Side-chain replacements in a minibinder against a bacterial aldolase

The starting design was a 65-residue helical minibinder set against a largely helical patch of 2,4-dihydroxyhept-2-ene-1,7-dioic acid aldolase from Pseudomonadales. All structures, and all gains, losses and neutral effects, were computed rather than measured.

Target sequence: MRPRRKPVQPRARRCASKEASLKASPEHGSEFLTLAANTTVVTENPSRLINRLCKHWGHKFPVRHDEREGEIQLGIGHCRLAVVEAGLEVSVAGESAEQLQQLQQVVADHLKRMASDEILDFSWRP

Starting design: QDEDDLEVVILDMVEYFARQLGVRSAAGKRRIRRAVVRILRRYLPLPPGEMARYVRENFPFFFRQ

Predicted complex (target, then binder):
Amino acid sequence: MRPRRKPVQPRARRCASKEASLKASPEHGSEFLTLAANTTVVTENPSRLINRLCKHWGHKFPVRHDEREGEIQLGIGHCRLAVVEAGLEVSVAGESAEQLQQLQQVVADHLKRMASDEILDFSWRP
Amino acid sequence: QDEDDLEVVILDMVEYFARQLGVRSAAGKRRIRRAVVRILRRYLPLPPGEMARYVRENFPFFFRQ
């Protein structure tokens, strides 16, 4: 929290509500905006997926997690996971459309591996 | 938990060998998984957390992106 490093104001302001995803179309001062995408993944064991993904990446990247939430600072952006009523909510954010596409693909591919015998569907939305 | 730590190691090993062998099918990966588990149990009979740590420390190439 020593802020000279410009960790921008915390995730709370940029909490990726569905409305925040609409910023991708506006012509605003975009140097402070990130592009975000979200998916709700139906799963019987969202906590296990959080644990496995975070343990996989915790050896390479800054990660925090518990049974209900996970955050991963990937080199190309940010990934957040949360247990929700329907299963697992996955949020990714990056600085460019290319990075966002890479994040979506990388995160989905890894979650599919961690799910083993469960089929996961990803429908990314802004 | 130590079981999830080991499970992640096993999954990464399976993906590594599947890539090396050109195996893409679920059935082929299950066969690779069985071989991986058999080798680990035979040659590294350690508690799950210790087995996971040993593999990560001694064979880091399994864990590349």

The binder's first helix supplied most of the interface. Its D4, D5 and E7 lay against target N51, R52 and K55, its V8 and L11 against target R52, H56 and M114, and its D12 and E15 against target H56 and R113. Binder R56, in the third helix, met target H59, while binder F63, in the terminal loop, reached target K60. A script chose the replacements, making each mutant from the running best.

1. E7Q+R56S altered binder E7, which rested on target R52, and binder R56, which lay against target H59 and hydrogen-bonded to it. Predicted binding deteriorated versus the starting design. No reliable pose emerged. Serine was probably too short to reach H59, although removing a negative charge beside R52 may also have mattered.

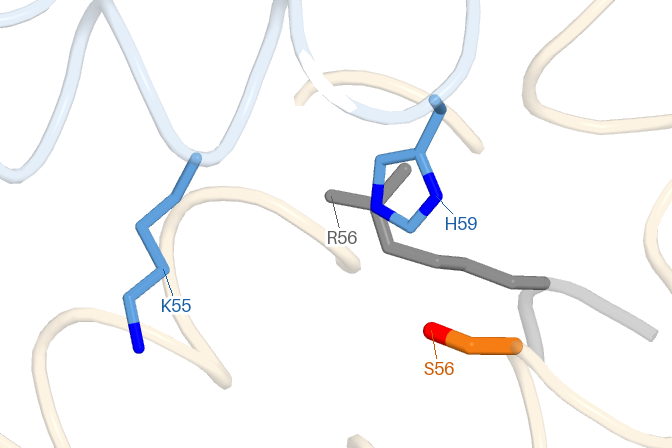
Binder R56S is shown with target K55 and H59, with the old side chain gray, the new one orange and target residues blue. Throughout, dashed lines are the polar contacts of just the one model drawn; the description keeps to bonds found in a majority of the models.

2. D4G+Q65I replaced binder D4, which hydrogen-bonded to target N51 and formed a salt bridge with R52, and the terminal Q65, which grazed target W57 and K60. The pair helped predicted binding and was carried forward. G4 only brushed target K55, and I65 target H110 and R113. Elsewhere, binder E7 gained a salt bridge to target R52, binder L11 settled against that arginine, and binder R30 paired with target D117. The benefit may have come from this reseating.

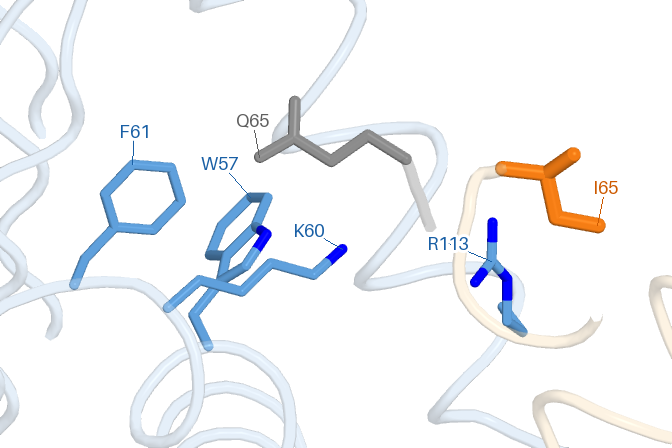
Binder Q65I is shown with target W57, K60, F61 and R113.

3. G4D+I65L changed binder G4, lightly touching target K55, and binder I65, lightly touching target H110 and R113. Modelled binding was diminished. D4 regained its hydrogen bond to target N51, while L65 skimmed target H56, H110 and R113. These contacts did not explain the loss.

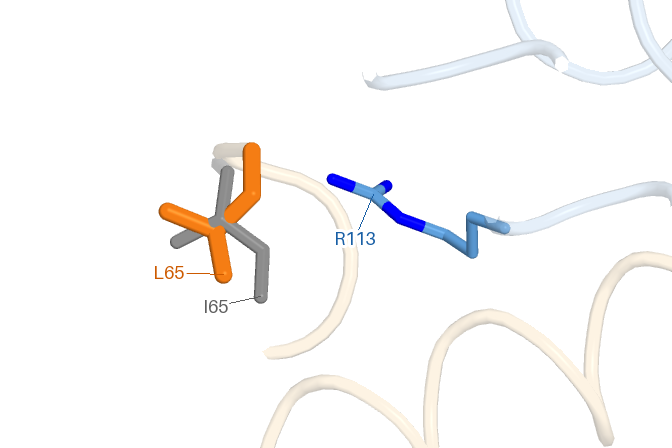
Binder I65L is shown with target R113, the old binder overlaid on the new pose.

4. E15D+R53K shortened binder E15, which leaned on target R113, and exchanged binder R53, a third-helix residue without a steady partner. The predicted effect was stronger binding, and both replacements were kept. D15 added a salt bridge to R113, whereas K53 still had no lasting contact. The shorter acid plausibly placed its carboxylate better against the arginine.

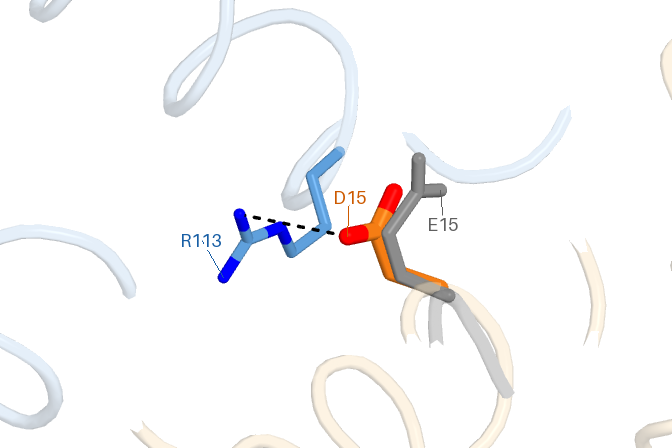
Binder E15D is shown with target R113.

5. D15E+A26R lengthened binder D15, the partner of target R113, and binder A26, which grazed target D117 from the second helix. Computed binding was about indistinguishable from the running best, which was retained. E15 touched R113 without the salt bridge, while R26 lay against target D117 and I119. A loss and a gain may have cancelled.

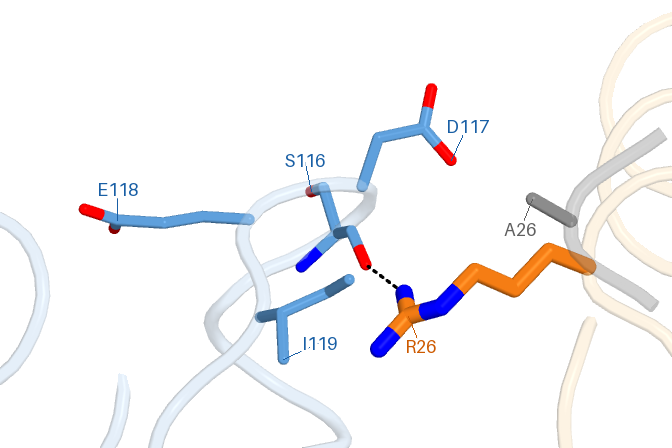
Binder A26R is shown with target S116, D117, E118 and I119.

6. D12L+R30P replaced binder D12, then hydrogen-bonded to target H56 and salt-bridged to R113, and binder R30, the second-helix partner of target D117. The result was predicted to be a far looser binder than the running best. It could not be placed reliably. Neither new side chain could form a salt bridge, and proline may also have disrupted the helix.

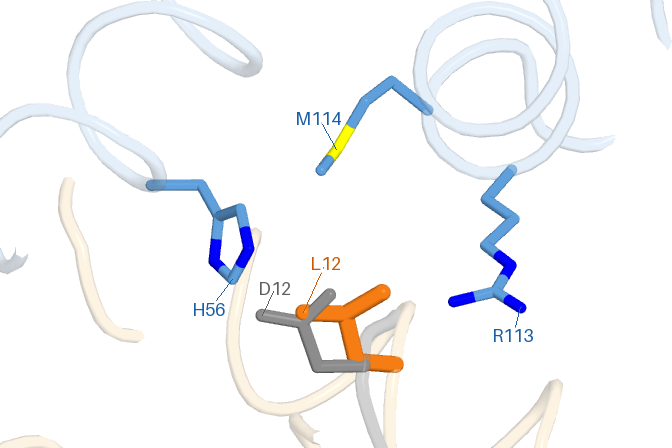
Binder D12L is shown with target H56, R113 and M114.

7. D15E alone lengthened the binder acid paired with target R113. Predicted binding deteriorated versus the running best. E15 again kept the contact but lost the salt bridge, suggesting that reach mattered even at equal charge. The result also implied that A26R had compensated in mutant 5.

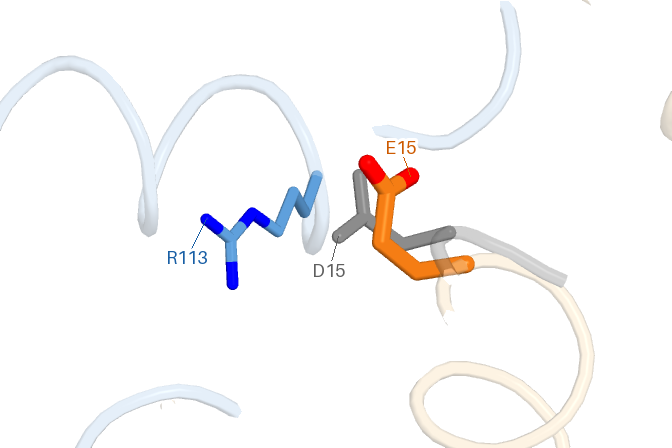
Binder D15E is shown with target R113.

8. D12R+F63Q changed binder D12, which engaged target H56 and R113, and binder F63, which had a backbone hydrogen bond with target K60. The pair hurt predicted binding severely, leaving no dependable pose. An arginine beside R113 was probably repelled, and losing the aromatic ring may have unsettled the binder's loop.

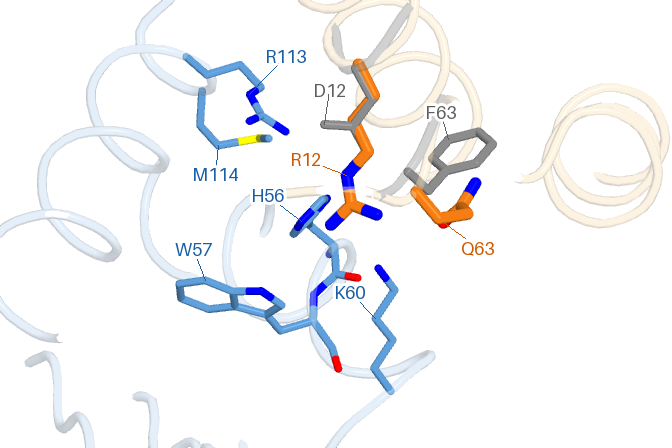
Binder D12R+F63Q is overlaid on the earlier pose with target H56, W57, K60, R113 and M114.

9. D12T put a small, neutral side chain in place of the binder acid bonded to target H56 and R113. Modelled binding was enhanced, and the mutant became the running best. T12 gave up both polar bonds and simply rested on R113. Binder R64 gained a backbone hydrogen bond with target K60, and binder R19 no longer sat near target R113. Relief of that repulsion, with the new backbone bond, may have outweighed the losses.

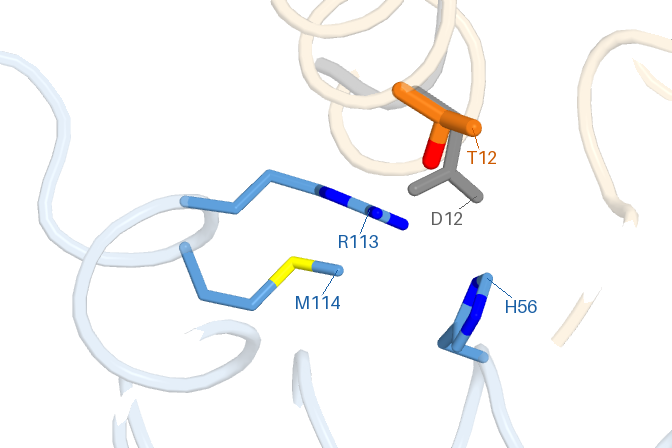
Binder D12T is shown with target H56, R113 and M114.

10. V8H+R30H replaced binder V8, nestled among target R52, H56 and M114, and binder R30, paired with target D117. The expected effect was much weaker binding. No trustworthy pose was found. Histidine was probably too bulky and polar for the valine's place, and too short and weakly charged to stand in for arginine, but the two effects were not separated.

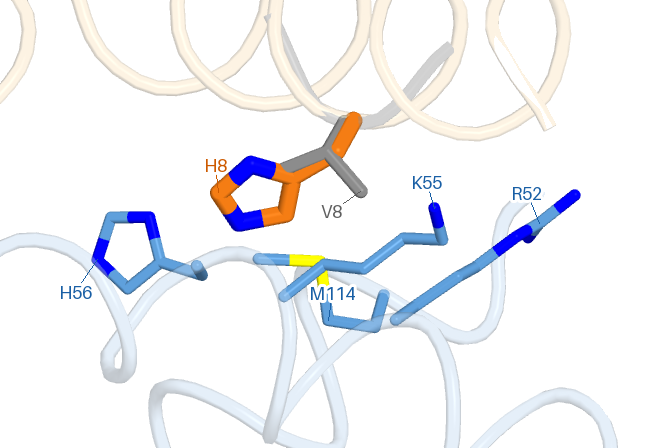
Binder V8H is overlaid on the earlier pose with target R52, K55, H56 and M114.

11. I65W enlarged the binder's last residue, which by then made backbone hydrogen bonds with target H56 and H110. The mutant was predicted to be far looser than the running best. The pose changed, and W65 lay against target T34, H78, R80, S91, V92 and A93. The large indole may not have fitted the original site.

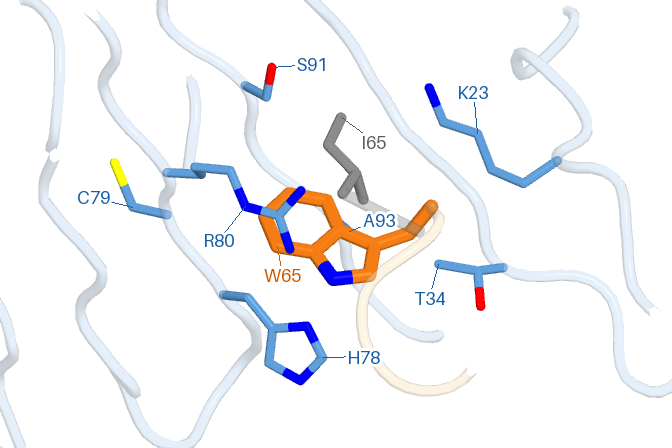
Binder I65W is shown with target T34, H78, R80, S91 and A93, the old binder overlaid on the new pose.

12. G4L+I65W enlarged both binder G4, which brushed target K55, and binder I65, bonded to target H56 and H110. The resulting design was modelled as a much looser binder than the running best, with no settled pose. Tryptophan alone had sufficed for a large loss, so the leucine's effect remained unknown.

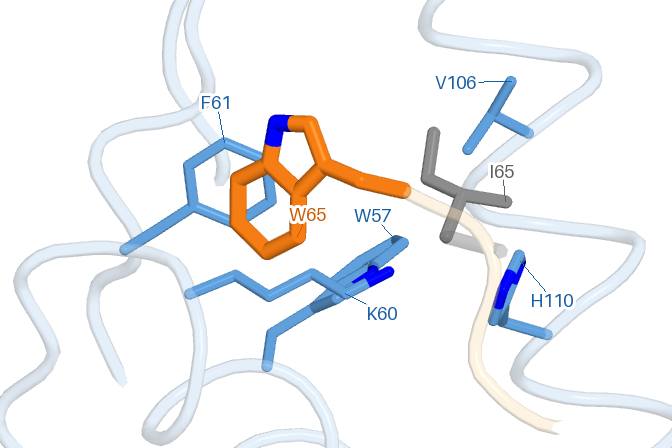
Binder I65W is overlaid on the earlier pose with target W57, K60, F61, V106 and H110.

13. G4D+D5E changed two binder neighbours at target K55, which G4 grazed and D5 held by a salt bridge. Predicted binding improved over the running best, and both were carried forward. D4 took over the salt bridge and hydrogen-bonded to target N51, while E5 lay along K55 and hydrogen-bonded to target H59. The acids apparently shared this polar edge well. Since G4D had also appeared in mutant 3, its value may have depended on the accompanying replacements.

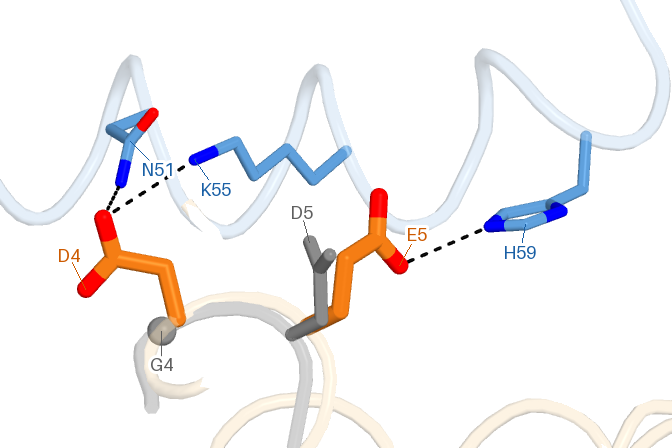
Binder G4D+D5E is shown with target N51, K55 and H59.

14. T12Q+I65N introduced amides at binder T12, resting on target R113, and binder I65, now lying on target H110 with a backbone hydrogen bond to H56. The pair hurt computed binding greatly. Q12 contacted target H56 and hydrogen-bonded to R113, but N65 made only glancing contacts. Binder E7 lay against target R52, binder D4 lost its salt bridge, and binder R19 again approached target R113. A looser terminus and renewed repulsion were plausible causes.

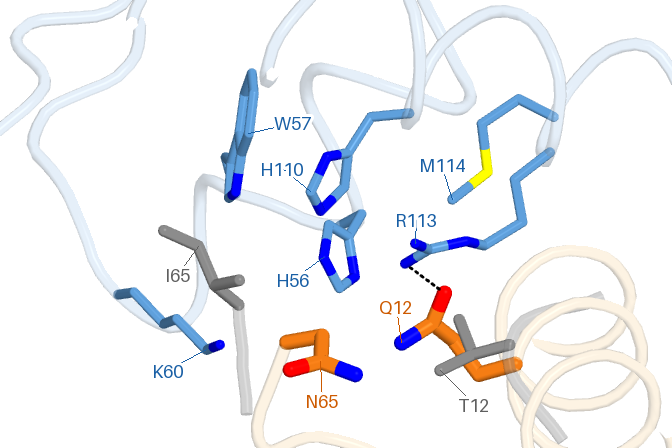
Binder T12Q+I65N is shown with target H56, W57, K60, H110, R113 and M114.

15. A26S+R56N altered binder A26, in slight contact with target D117, and binder R56, bonded to target H59. Predicted binding was sharply diminished, and the pose was uncertain. As in mutant 1, a short side chain probably could not reach H59, though neither mutant isolated this position.

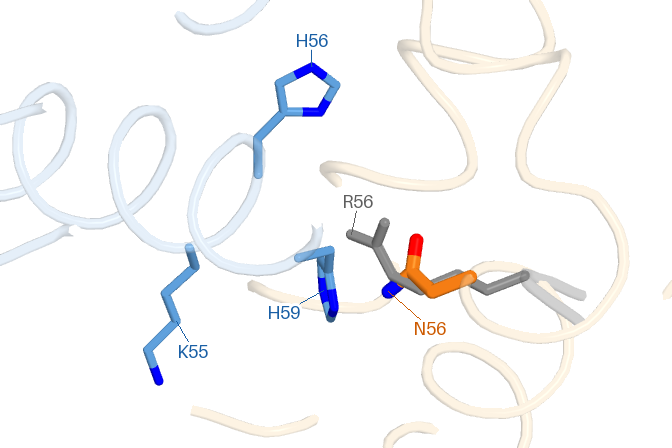
Binder R56N is shown with target K55, H56 and H59.

16. I65Q restored the starting residue where binder I65 met target H56 and H110. The computed effect was far weaker binding, without a reliable pose. Glutamine could offer the same backbone hydrogen bond, so isoleucine's nonpolar side chain probably held the terminus in place. The leucine and tryptophan mutants suggested that shape mattered too.

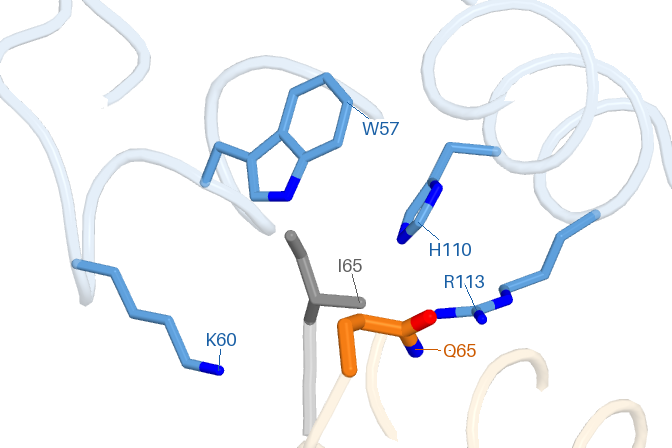
Binder I65Q is overlaid on the earlier pose with target W57, K60, H110 and R113.

17. D15G+F63W changed binder D15, salt-bridged to target R113, and binder F63, linked by a backbone hydrogen bond to target K60. The mutant was expected to be much looser than the running best, and no convincing pose emerged. Glycine removed the carboxylate and may have weakened the helix, while tryptophan may have crowded the loop.

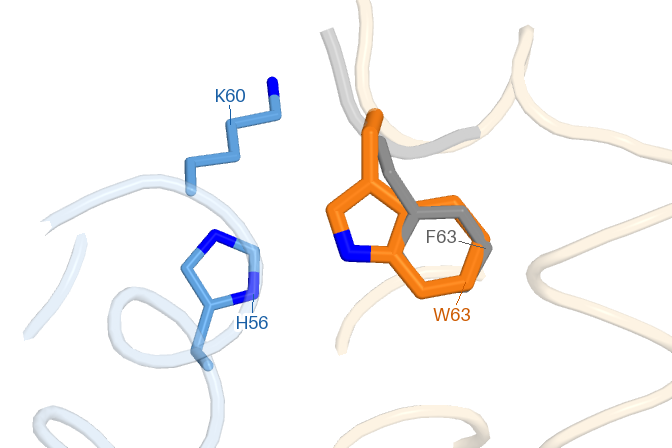
Binder F63W is overlaid on the earlier pose with target H56 and K60.

The best design overall was mutant 13, which differed from the start by D5E+D12T+E15D+R53K+Q65I, position 4 having returned to aspartate. It was predicted to bind far better than the starting design, with a confidently modelled interface.

Final design: QDEDELEVVILTMVDYFARQLGVRSAAGKRRIRRAVVRILRRYLPLPPGEMAKYVRENFPFFFRI

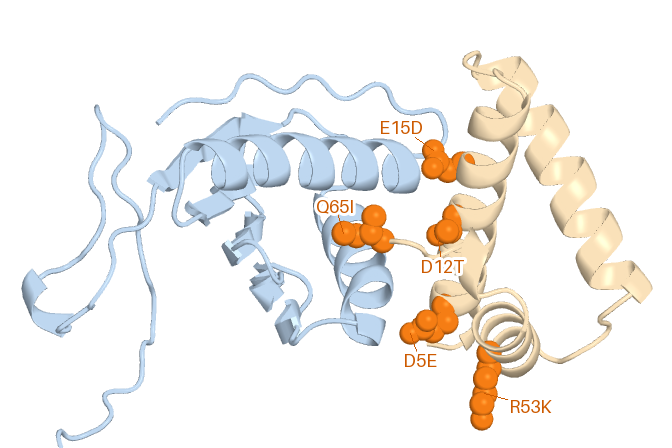
The final complex is shown with the target pale blue, the binder pale orange and side chains that differ from the start as orange spheres.

The predictions favored a first helix presenting acids to the target's basic and polar residues: binder D4 and E5 at target N51, K55 and H59, binder E7 at target R52, and binder D15, in preference to glutamate, at target R113. Between them, the nonpolar binder V8 and L11 covered the surface around target R52 and M114, and threonine suited binder position 12 better than aspartate. Two long binder arginines, R30 and R56, reached target D117 and H59, although neither was tested alone. In the binder's loop, the predictions favored isoleucine at 65 and, less certainly, phenylalanine at 63.

They disfavored tryptophan or glutamine at binder position 65. On the weaker evidence of paired replacements, they also argued against histidine at 8, larger side chains at 12, glycine at 15, histidine or proline at 30, short side chains at 56, and leucine or asparagine at 65.